Mutating a nanobody against a Sulfolobaceae DUF2299 protein

The target is a DUF2299 domain-containing protein from Sulfolobaceae, or possibly one domain of it. The binding site spans several strands and their neighboring loops.

Target sequence: MTLDQEITEWVKELGMKVEKLEGNNFFQIKVTPPLGGPSVAILRPKMEDTYYIFTIVVDIDVETQLKVLRQIMLDLMRMNVEFFLTPQGKPDKLHLARLVFADGLTKNQMLENLTLVKNAAYLAITWLKNGEDLQ

Starting nanobody (VHH): QVKLEESGGGLVQAGGSLRLSCAASGSTLGIIEMGWFRQAPGKEREFVADIIFYNGSTYYADSVKGRFTIYRDNYKNTVYLQMNSLKPEDTAVYYCNAWILSSRQYYWGQGTQVTVSS

This is the structural model for those sequences.
């Protein structure tokens, strides 16, 4: 059984919904908690790659949400996730990501990394909602 | 250590086409994003096109939308910019960049000259 297959079975055992994502990655799925909430993409770009990318993308409007976005980024600096904005020209997406090495990966480590990315996304979404009220 | 190598620039008549390539080599663990920028003499570097490797999303500056297409090689760390219906105002040095997740930084190529004559 490949680790791609093991990850898929692990997320199903945790009660998550699994969907195949369209794209050019060798392995790519979207996993959604059973009670809803942000879905996480789990990707392995090429067959020879020995890592996964766990990621969530959040829509932003830099022109109207700059102050809130700055606060989100300050909070994210304290969390163990990578974050960046796209596109480089006129950003409208905030990406939250973890690079997860395949070697020795356990079900508990997979869940821990899913939780880190999901919690970072929840923090960002909550700020975007509450920040609108404060502006 | 990451190295980006652009190619495909040159001189072309207005209305013509060129395809630029950018190949990433070295410590390229976790390429997330590759894009193209351009800089005309005396102007600031401006965004042209972007592709997000892990979901395939593409983005374009308004000035090139519909004329330029960014795409990646499915098997290599290489991105292409197909430039059609070229105009003299597209004349610039074109730079490729890449965001590498493991090193948390952008890397830039040396640039390739595109000259569009009237």
């Amino acid at each position: 059984m490949t680790l791609d297959q093991e990850i898929t079975e692990w997320v199903k055992e945790l009660g998550m919904k699994v969907e195949k994502l369209e794209g050019n990655n060798f392995f790519q799925i979207k996993v959604t908690p059973p009670l809803g909430g942000p879905s996480v993409a789990i990707l392995r770009p090429k067959m020879e790659d020995t890592y996964y990318i766990f990621t969530i993308v959040v829509d932003i409007d830099v022109e109207t949400q700059l102050k809130v976005l700055r606060q989100i980024m300050l909070d994210l600096m304290r969390m163990n996730v990578e974050f960046f904005l796209t596109p480089q020209g006129k950003p409208d997406k905030l990406h939250l990501a973890r690079l997860v090495f395949a070697d020795g990966l356990t079900k508990n480590q997979m869940l821990e990394n899913l939780t880190l990315v999901k919690n970072a996304a929840y923090l960002a979404i909550t700020w975007l909602k509450n920040g609108e009220d404060l502006q | 250590q990451v190295k980006l190598e652009e190619s495909g620039g040159g001189l072309v008549q207005a209305g013509g086409s060129l395809r630029l390539s950018c190949a990433a080599s070295g410590s390229t663990l976790g390429i997330i994003e590759m894009g193209w920028f351009r800089q005309a003499p005396g102007k600031e570097r401006e965004f042209v096109a972007d592709i997000i490797f892990y979901n395939g999303s593409t983005y374009y500056a308004d000035s090139v939308k519909g004329r330029f297409t960014i795409y990646r090689d499915n098997y290599k760390n290489t991105v292409y910019l197909q430039m059609n219906s070229l105009k003299p105002e597209d004349t610039a040095v074109y730079y490729c960049n890449a965001w590498i997740l493991s090193s948390r930084q952008y890397y830039w190529g040396q640039g390739t000259q595109v000259t569009v004559s009237s």

The structures and binding effects described here, however plausible, are computed predictions rather than measurements. Residues are numbered sequentially along each chain, not by an antibody scheme. Each step mutates the parent, meaning the best nanobody so far, and is compared with it.

1. What does p.Ile52Val do in CDR2, where the isoleucine rests on target Thr86? It is predicted to stabilize the complex and is carried forward. Valine keeps that contact with one carbon fewer, so it may fit more easily, though the contacts do not explain the gain.

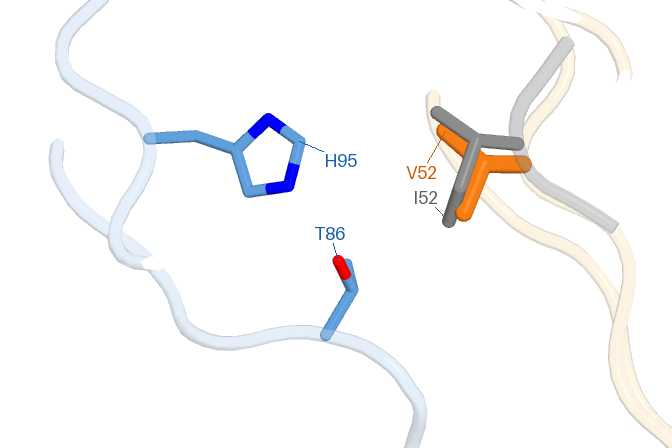
Close-up of p.Ile52Val near target Thr86 and His95, with the old side chain gray, the new one orange and target residues blue. Dashes in these pictures mark polar contacts in a single prediction; the text goes by what most predictions agree on, which may be fewer bonds.

2. CDR2's Asp50 hydrogen-bonds to target Gln88, and CDR3's Leu101 lies against target Ile53, Glu82, Ala97 and Leu99. What follows from p.Asp50Pro + p.Leu101Phe? The pair is predicted to destabilize the complex greatly and is dropped. No reliable binding arrangement emerges. Proline cannot make aspartate's side-chain bonds and phenylalanine may crowd its neighbors, but either could be responsible.

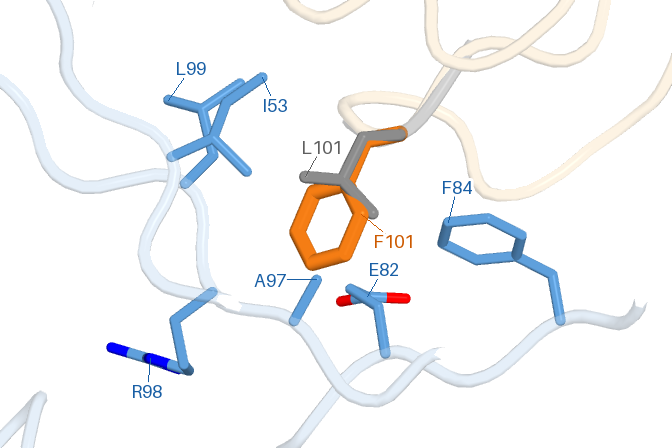
The p.Leu101Phe mutation laid onto the parent's pose, near target Ile53, Glu82, Ala97 and Leu99.

3. How does p.Gly35Tyr fare, given that this CDR1 glycine only grazes target Gln88? Strong destabilization is predicted, so glycine stays. The nanobody's placement becomes uncertain, perhaps because there is no room for a ring here.

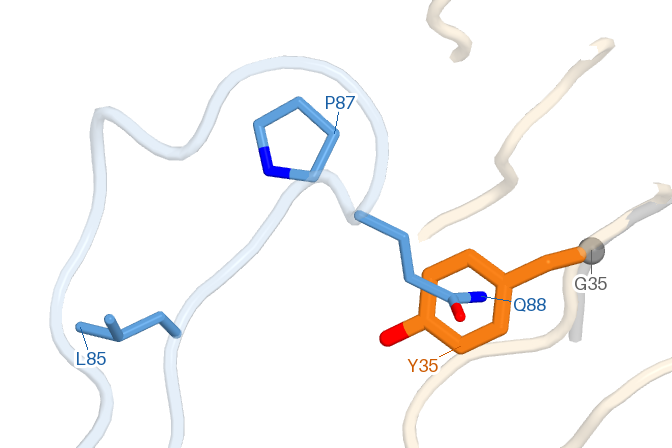
The p.Gly35Tyr mutation laid onto the parent's pose, near target Leu85, Pro87 and Gln88.

4. Ile32 in CDR1 leans on target Phe84. What is the effect of p.Ile32Ser? Predicted stability is about the same, and the parent stands. Serine still touches Phe84. Binder Glu33 and Tyr54 now reach that ring too, and Val52 meets target His95, while Leu101 loses target Leu99. These shifts may offset the smaller side chain.

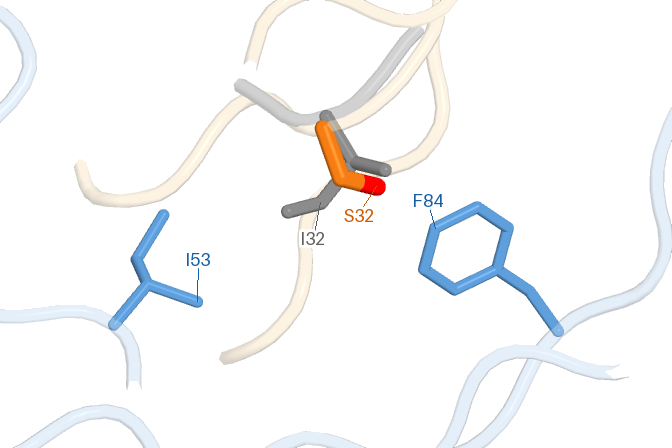
Close-up of p.Ile32Ser with target Ile53 and Phe84.

5. What happens with p.Asn97Leu, at a CDR3 asparagine that hydrogen-bonds to target Gln88? The change is predicted to destabilize the complex severely and is discarded. The model offers no dependable pose. Leucine is similar in size but has no amide, which suggests that Gln88 needs a polar partner here.

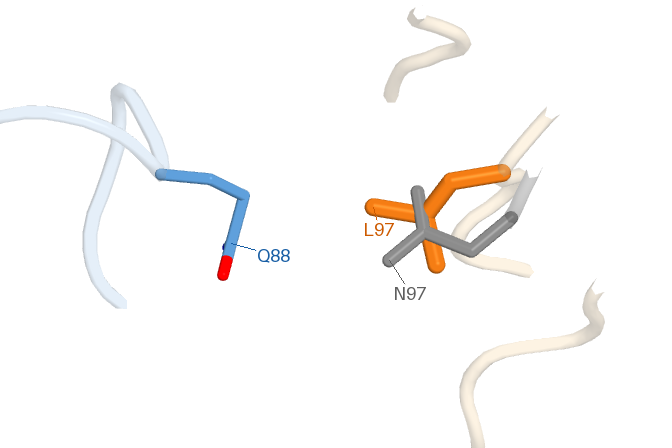
Close-up of p.Asn97Leu with target Gln88.

6. Arg104 in CDR3 packs against target Glu82 and forms a salt bridge with it. Where does p.Arg104Ile lead? It is predicted to destabilize the complex, so arginine remains. Isoleucine makes no lasting target contact, and binder Asp50 stops packing against target Gln88. Losing the charge pair is the likely cost.

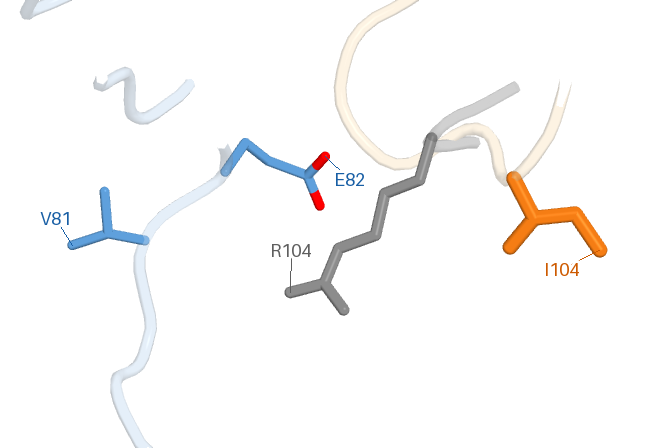
Close-up of p.Arg104Ile with target Val81 and Glu82.

7. What comes of p.Leu101Asn, where the leucine nestles among target Ile53, Glu82, Ala97 and Leu99? A large loss of stability is predicted, and the parent is kept. The variant cannot be placed with confidence. An amide probably gives up water here without finding good partners on a mostly nonpolar patch.

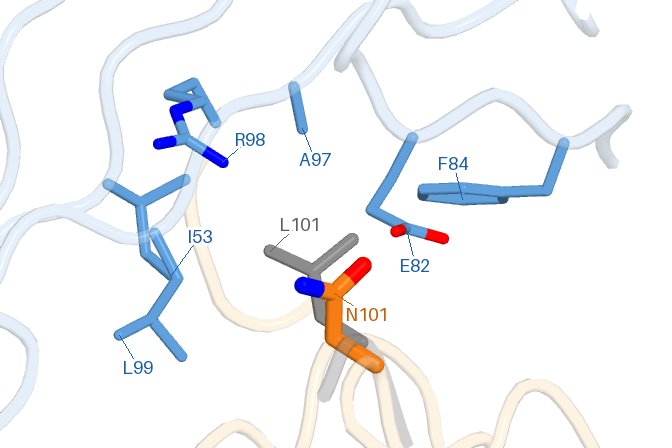
Close-up of p.Leu101Asn with target Ile53, Glu82, Ala97 and Leu99.

8. CDR1's Gly30 brushes target Tyr51 and Leu99. CDR2's Tyr54 packs against target Leu43 and His95, hydrogen-bonding to His95 and, through its backbone, to Asn25. How does p.Gly30Gln + p.Tyr54Phe compare? Together they are predicted to destabilize the complex, and neither is kept. Gln30 packs against Tyr51 and Leu99, while Phe54 adds target Phe84 but loses the His95 bond. Binder Leu29 loses target Tyr51 and Phe101, and Asp50 its bond to the target Gln88 backbone. Crowding by glutamine or the missing hydroxyl could be to blame.

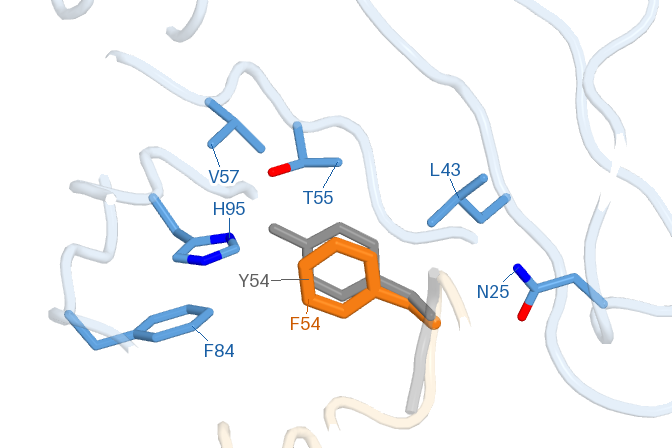
Close-up of p.Tyr54Phe with target Asn25, Leu43, Phe84 and His95.

9. Leu29 in CDR1 sits against target Tyr51 and Phe101. What does p.Leu29Ile do? It is predicted to leave stability essentially unchanged and is not adopted. Isoleucine keeps both contacts and adds target Leu99, so either hydrophobic shape seems to suit these rings.

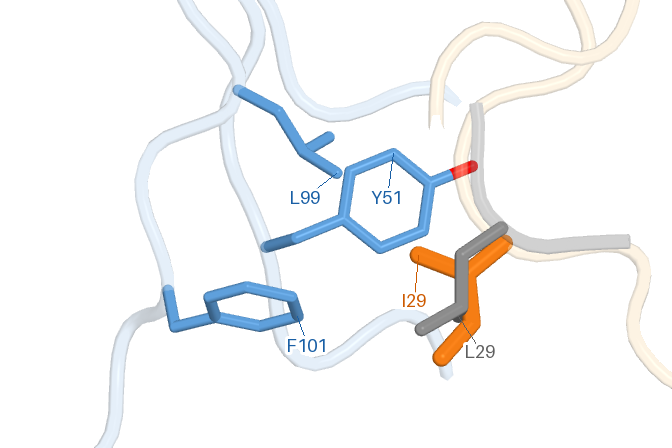
Close-up of p.Leu29Ile with target Tyr51, Leu99 and Phe101.

10. What about p.Tyr54Asp, at the tyrosine that touches target Leu43 and bonds to Asn25 and His95? This mutation is predicted to stabilize the complex and joins the parent. Aspartate gives up Leu43 but hydrogen-bonds to target Thr55 and His95. Binder Phe53 and Arg72 now bond to Asn25, and Leu29 reaches target Leu99. A short polar side chain may let the loop settle better.

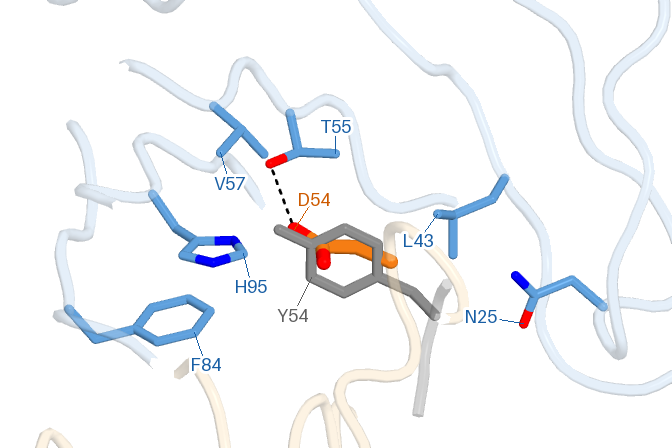
Close-up of p.Tyr54Asp with target Asn25, Leu43, Thr55 and His95.

11. In this parent, Leu101 touches target Phe84 as well as Ile53, Glu82, Ala97 and Leu99. How does p.Leu101Asn behave here? Once more it is predicted to destabilize the complex sharply, and leucine stays. No trustworthy pose results, so the apparent need for a nonpolar side chain outlasts the CDR2 change.

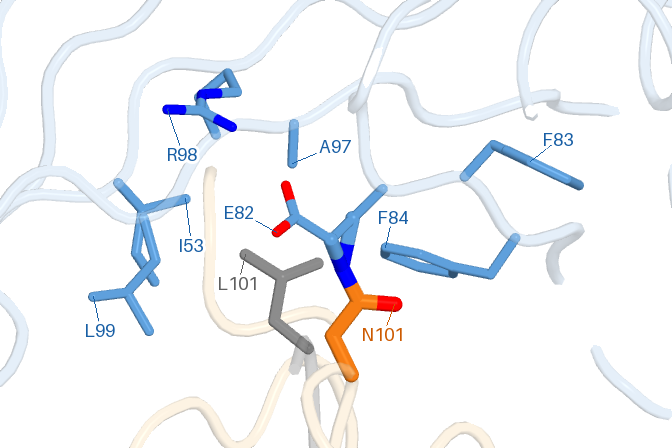
Close-up of p.Leu101Asn with target Ile53, Glu82, Phe84, Ala97 and Leu99.

12. Ile32 now contacts target Ile53 and Phe84. What is the result of p.Ile32Met? The prediction is a more stable complex, and methionine is retained. Its partners are the same, so the contacts leave the gain unexplained. Since serine was tolerated, a flexible fit is a likelier reason than any strict need for bulk.

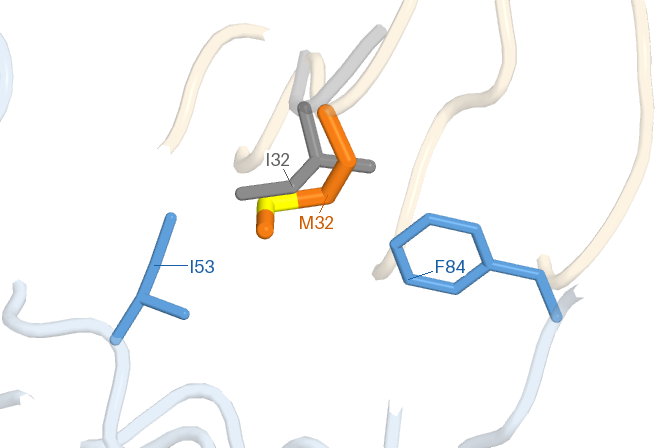
Close-up of p.Ile32Met with target Ile53 and Phe84.

13. CDR1's Glu33 lies against target Thr86 and Gln88, and Arg104 pairs with target Glu82. What does p.Glu33Leu + p.Arg104Lys bring? The combination is predicted to stabilize the complex, and both are carried forward. Leucine keeps the same neighbors and lysine preserves the salt bridge. Removing a partly buried charge at position 33 may help, but the two contributions cannot be separated.

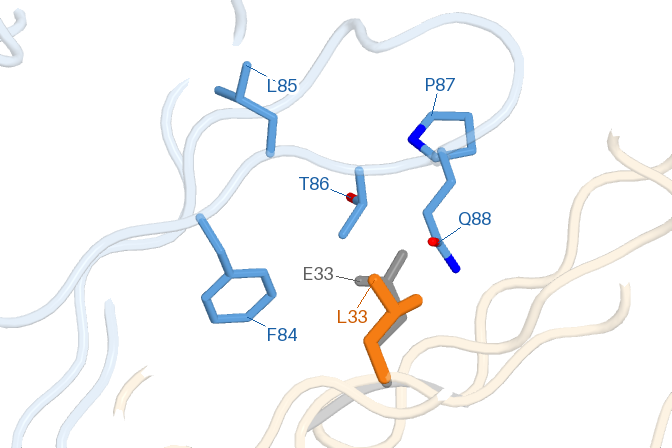
Close-up of p.Glu33Leu with target Phe84, Thr86 and Gln88.

14. Asp50 touches target Pro87 and bonds to Gln88, while Leu101 meets target Ile53, Glu82, Ala97 and Leu99. How does p.Asp50Asn + p.Leu101Glu turn out? Severe destabilization is predicted, and both are set aside. The binding geometry is left in doubt. Glutamate would put a negative charge on a greasy patch beside Glu82, though asparagine may also contribute.

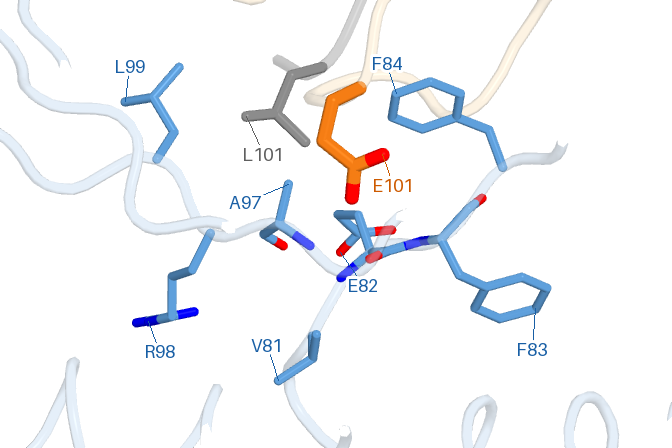
The p.Leu101Glu mutation laid onto the parent's pose, near target Glu82, Phe84, Ala97 and Leu99.

15. Gly35 still makes only glancing contact with target Gln88. What follows from p.Gly35His? Histidine is predicted to destabilize the complex greatly, so the parent holds. As with tyrosine, no convincing arrangement appears, again suggesting too little space for a ring.

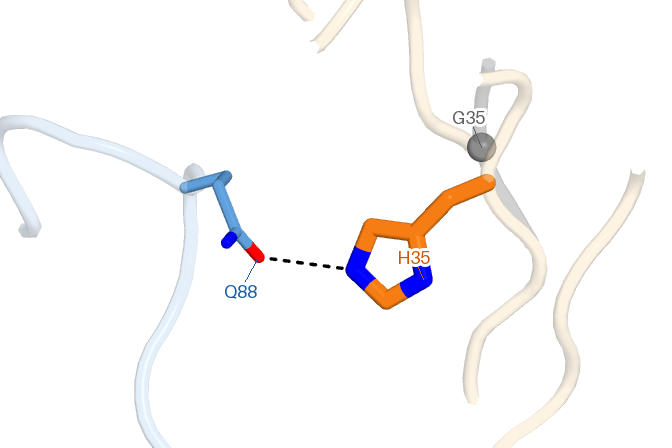
Close-up of p.Gly35His with target Gln88.

16. In CDR2, Gly56 has no persistent target contact and Tyr59 rests on target Pro87. What is the effect of p.Gly56Asp + p.Tyr59Trp? They are predicted to stabilize the complex and enter the parent. Asp56 hydrogen-bonds to the side chain and backbone of target Asn24, and Trp59 covers target Thr86 as well as Pro87. Binder Val52 trades Thr86 for target Phe84, and Asn74 bonds to the backbone of target Asn24 and Pro45. The new bonds, the broader ring or both may account for the gain.

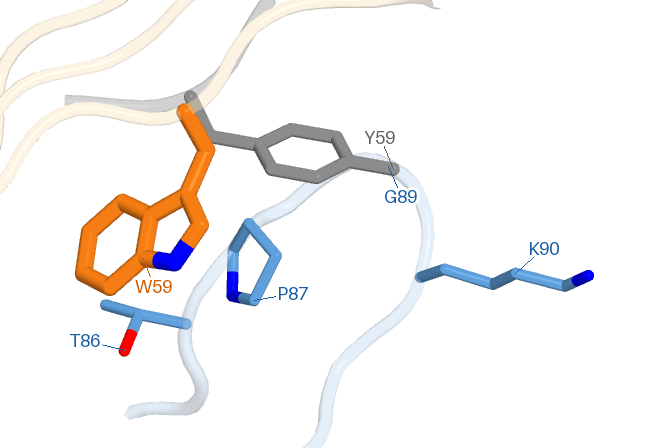
Close-up of p.Tyr59Trp with target Thr86, Pro87, Gly89 and Lys90.

17. Leu33 lies against target Phe84, Thr86 and Gln88. What does p.Leu33Arg do? It is predicted to destabilize the complex strongly and is not kept. Arginine retains those neighbors and adds a hydrogen bond to Gln88, while binder Asp54 regains one to target His95. The contacts alone do not explain the loss, but confining a bulky positive group may cost more than the bonds repay.

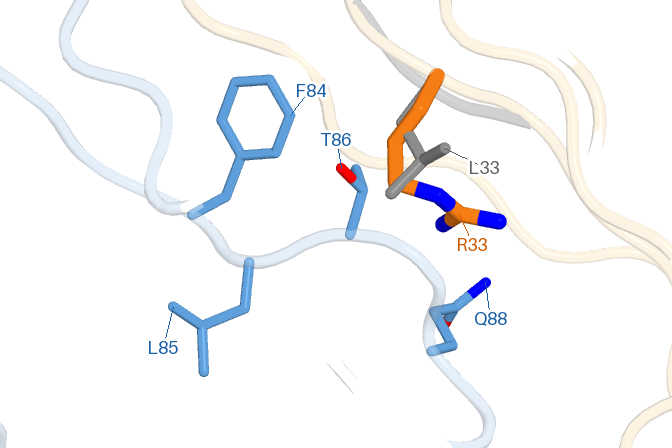
Close-up of p.Leu33Arg with target Phe84, Thr86 and Gln88.

The best design comes from step 16 and carries p.Ile32Met + p.Glu33Leu + p.Ile52Val + p.Tyr54Asp + p.Gly56Asp + p.Tyr59Trp + p.Arg104Lys. It is predicted to form a far more stable complex than the starting nanobody, with a confidently modelled interface.

Final nanobody: QVKLEESGGGLVQAGGSLRLSCAASGSTLGIMLMGWFRQAPGKEREFVADIVFDNDSTWYADSVKGRFTIYRDNYKNTVYLQMNSLKPEDTAVYYCNAWILSSKQYYWGQGTQVTVSS

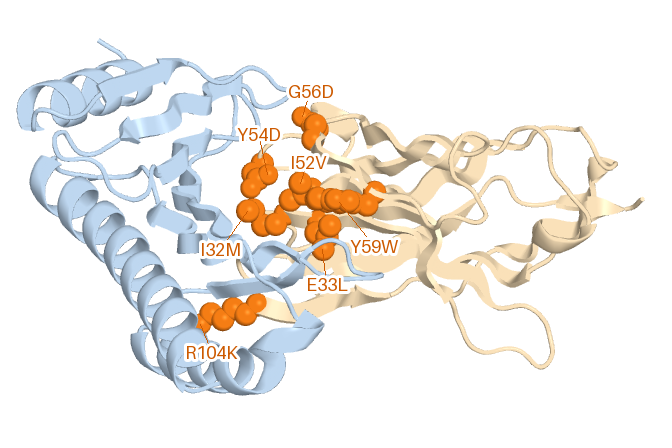
The final complex, with the target pale blue, the binder pale orange and side chains that differ from the start as orange spheres.

Against this target, the predictions favor nonpolar side chains over the strands: leucine at binder position 101 against target Ile53, Ala97 and Leu99, and Met32, Val52 and Trp99 around target Phe84. Leucine or isoleucine serves at position 29. Binder Leu33 and Trp59 cover target Thr86, although each arrived with a second mutation.

They also favor specific polar partners. Target Gln88 takes hydrogen bonds from binder Asp50 and Asn97, and target Glu82 pairs with a positive side chain at position 104. Binder Asp54 and Asp56 meet the target's Asn24 and Asn25 loop, with Asp54 bonding through its backbone in the final model.

The changes to avoid, by these predictions, are rings at binder position 35, polar side chains at 101, arginine at 33, and nonpolar replacements for the hydrogen bond at 97 or the charge at 104.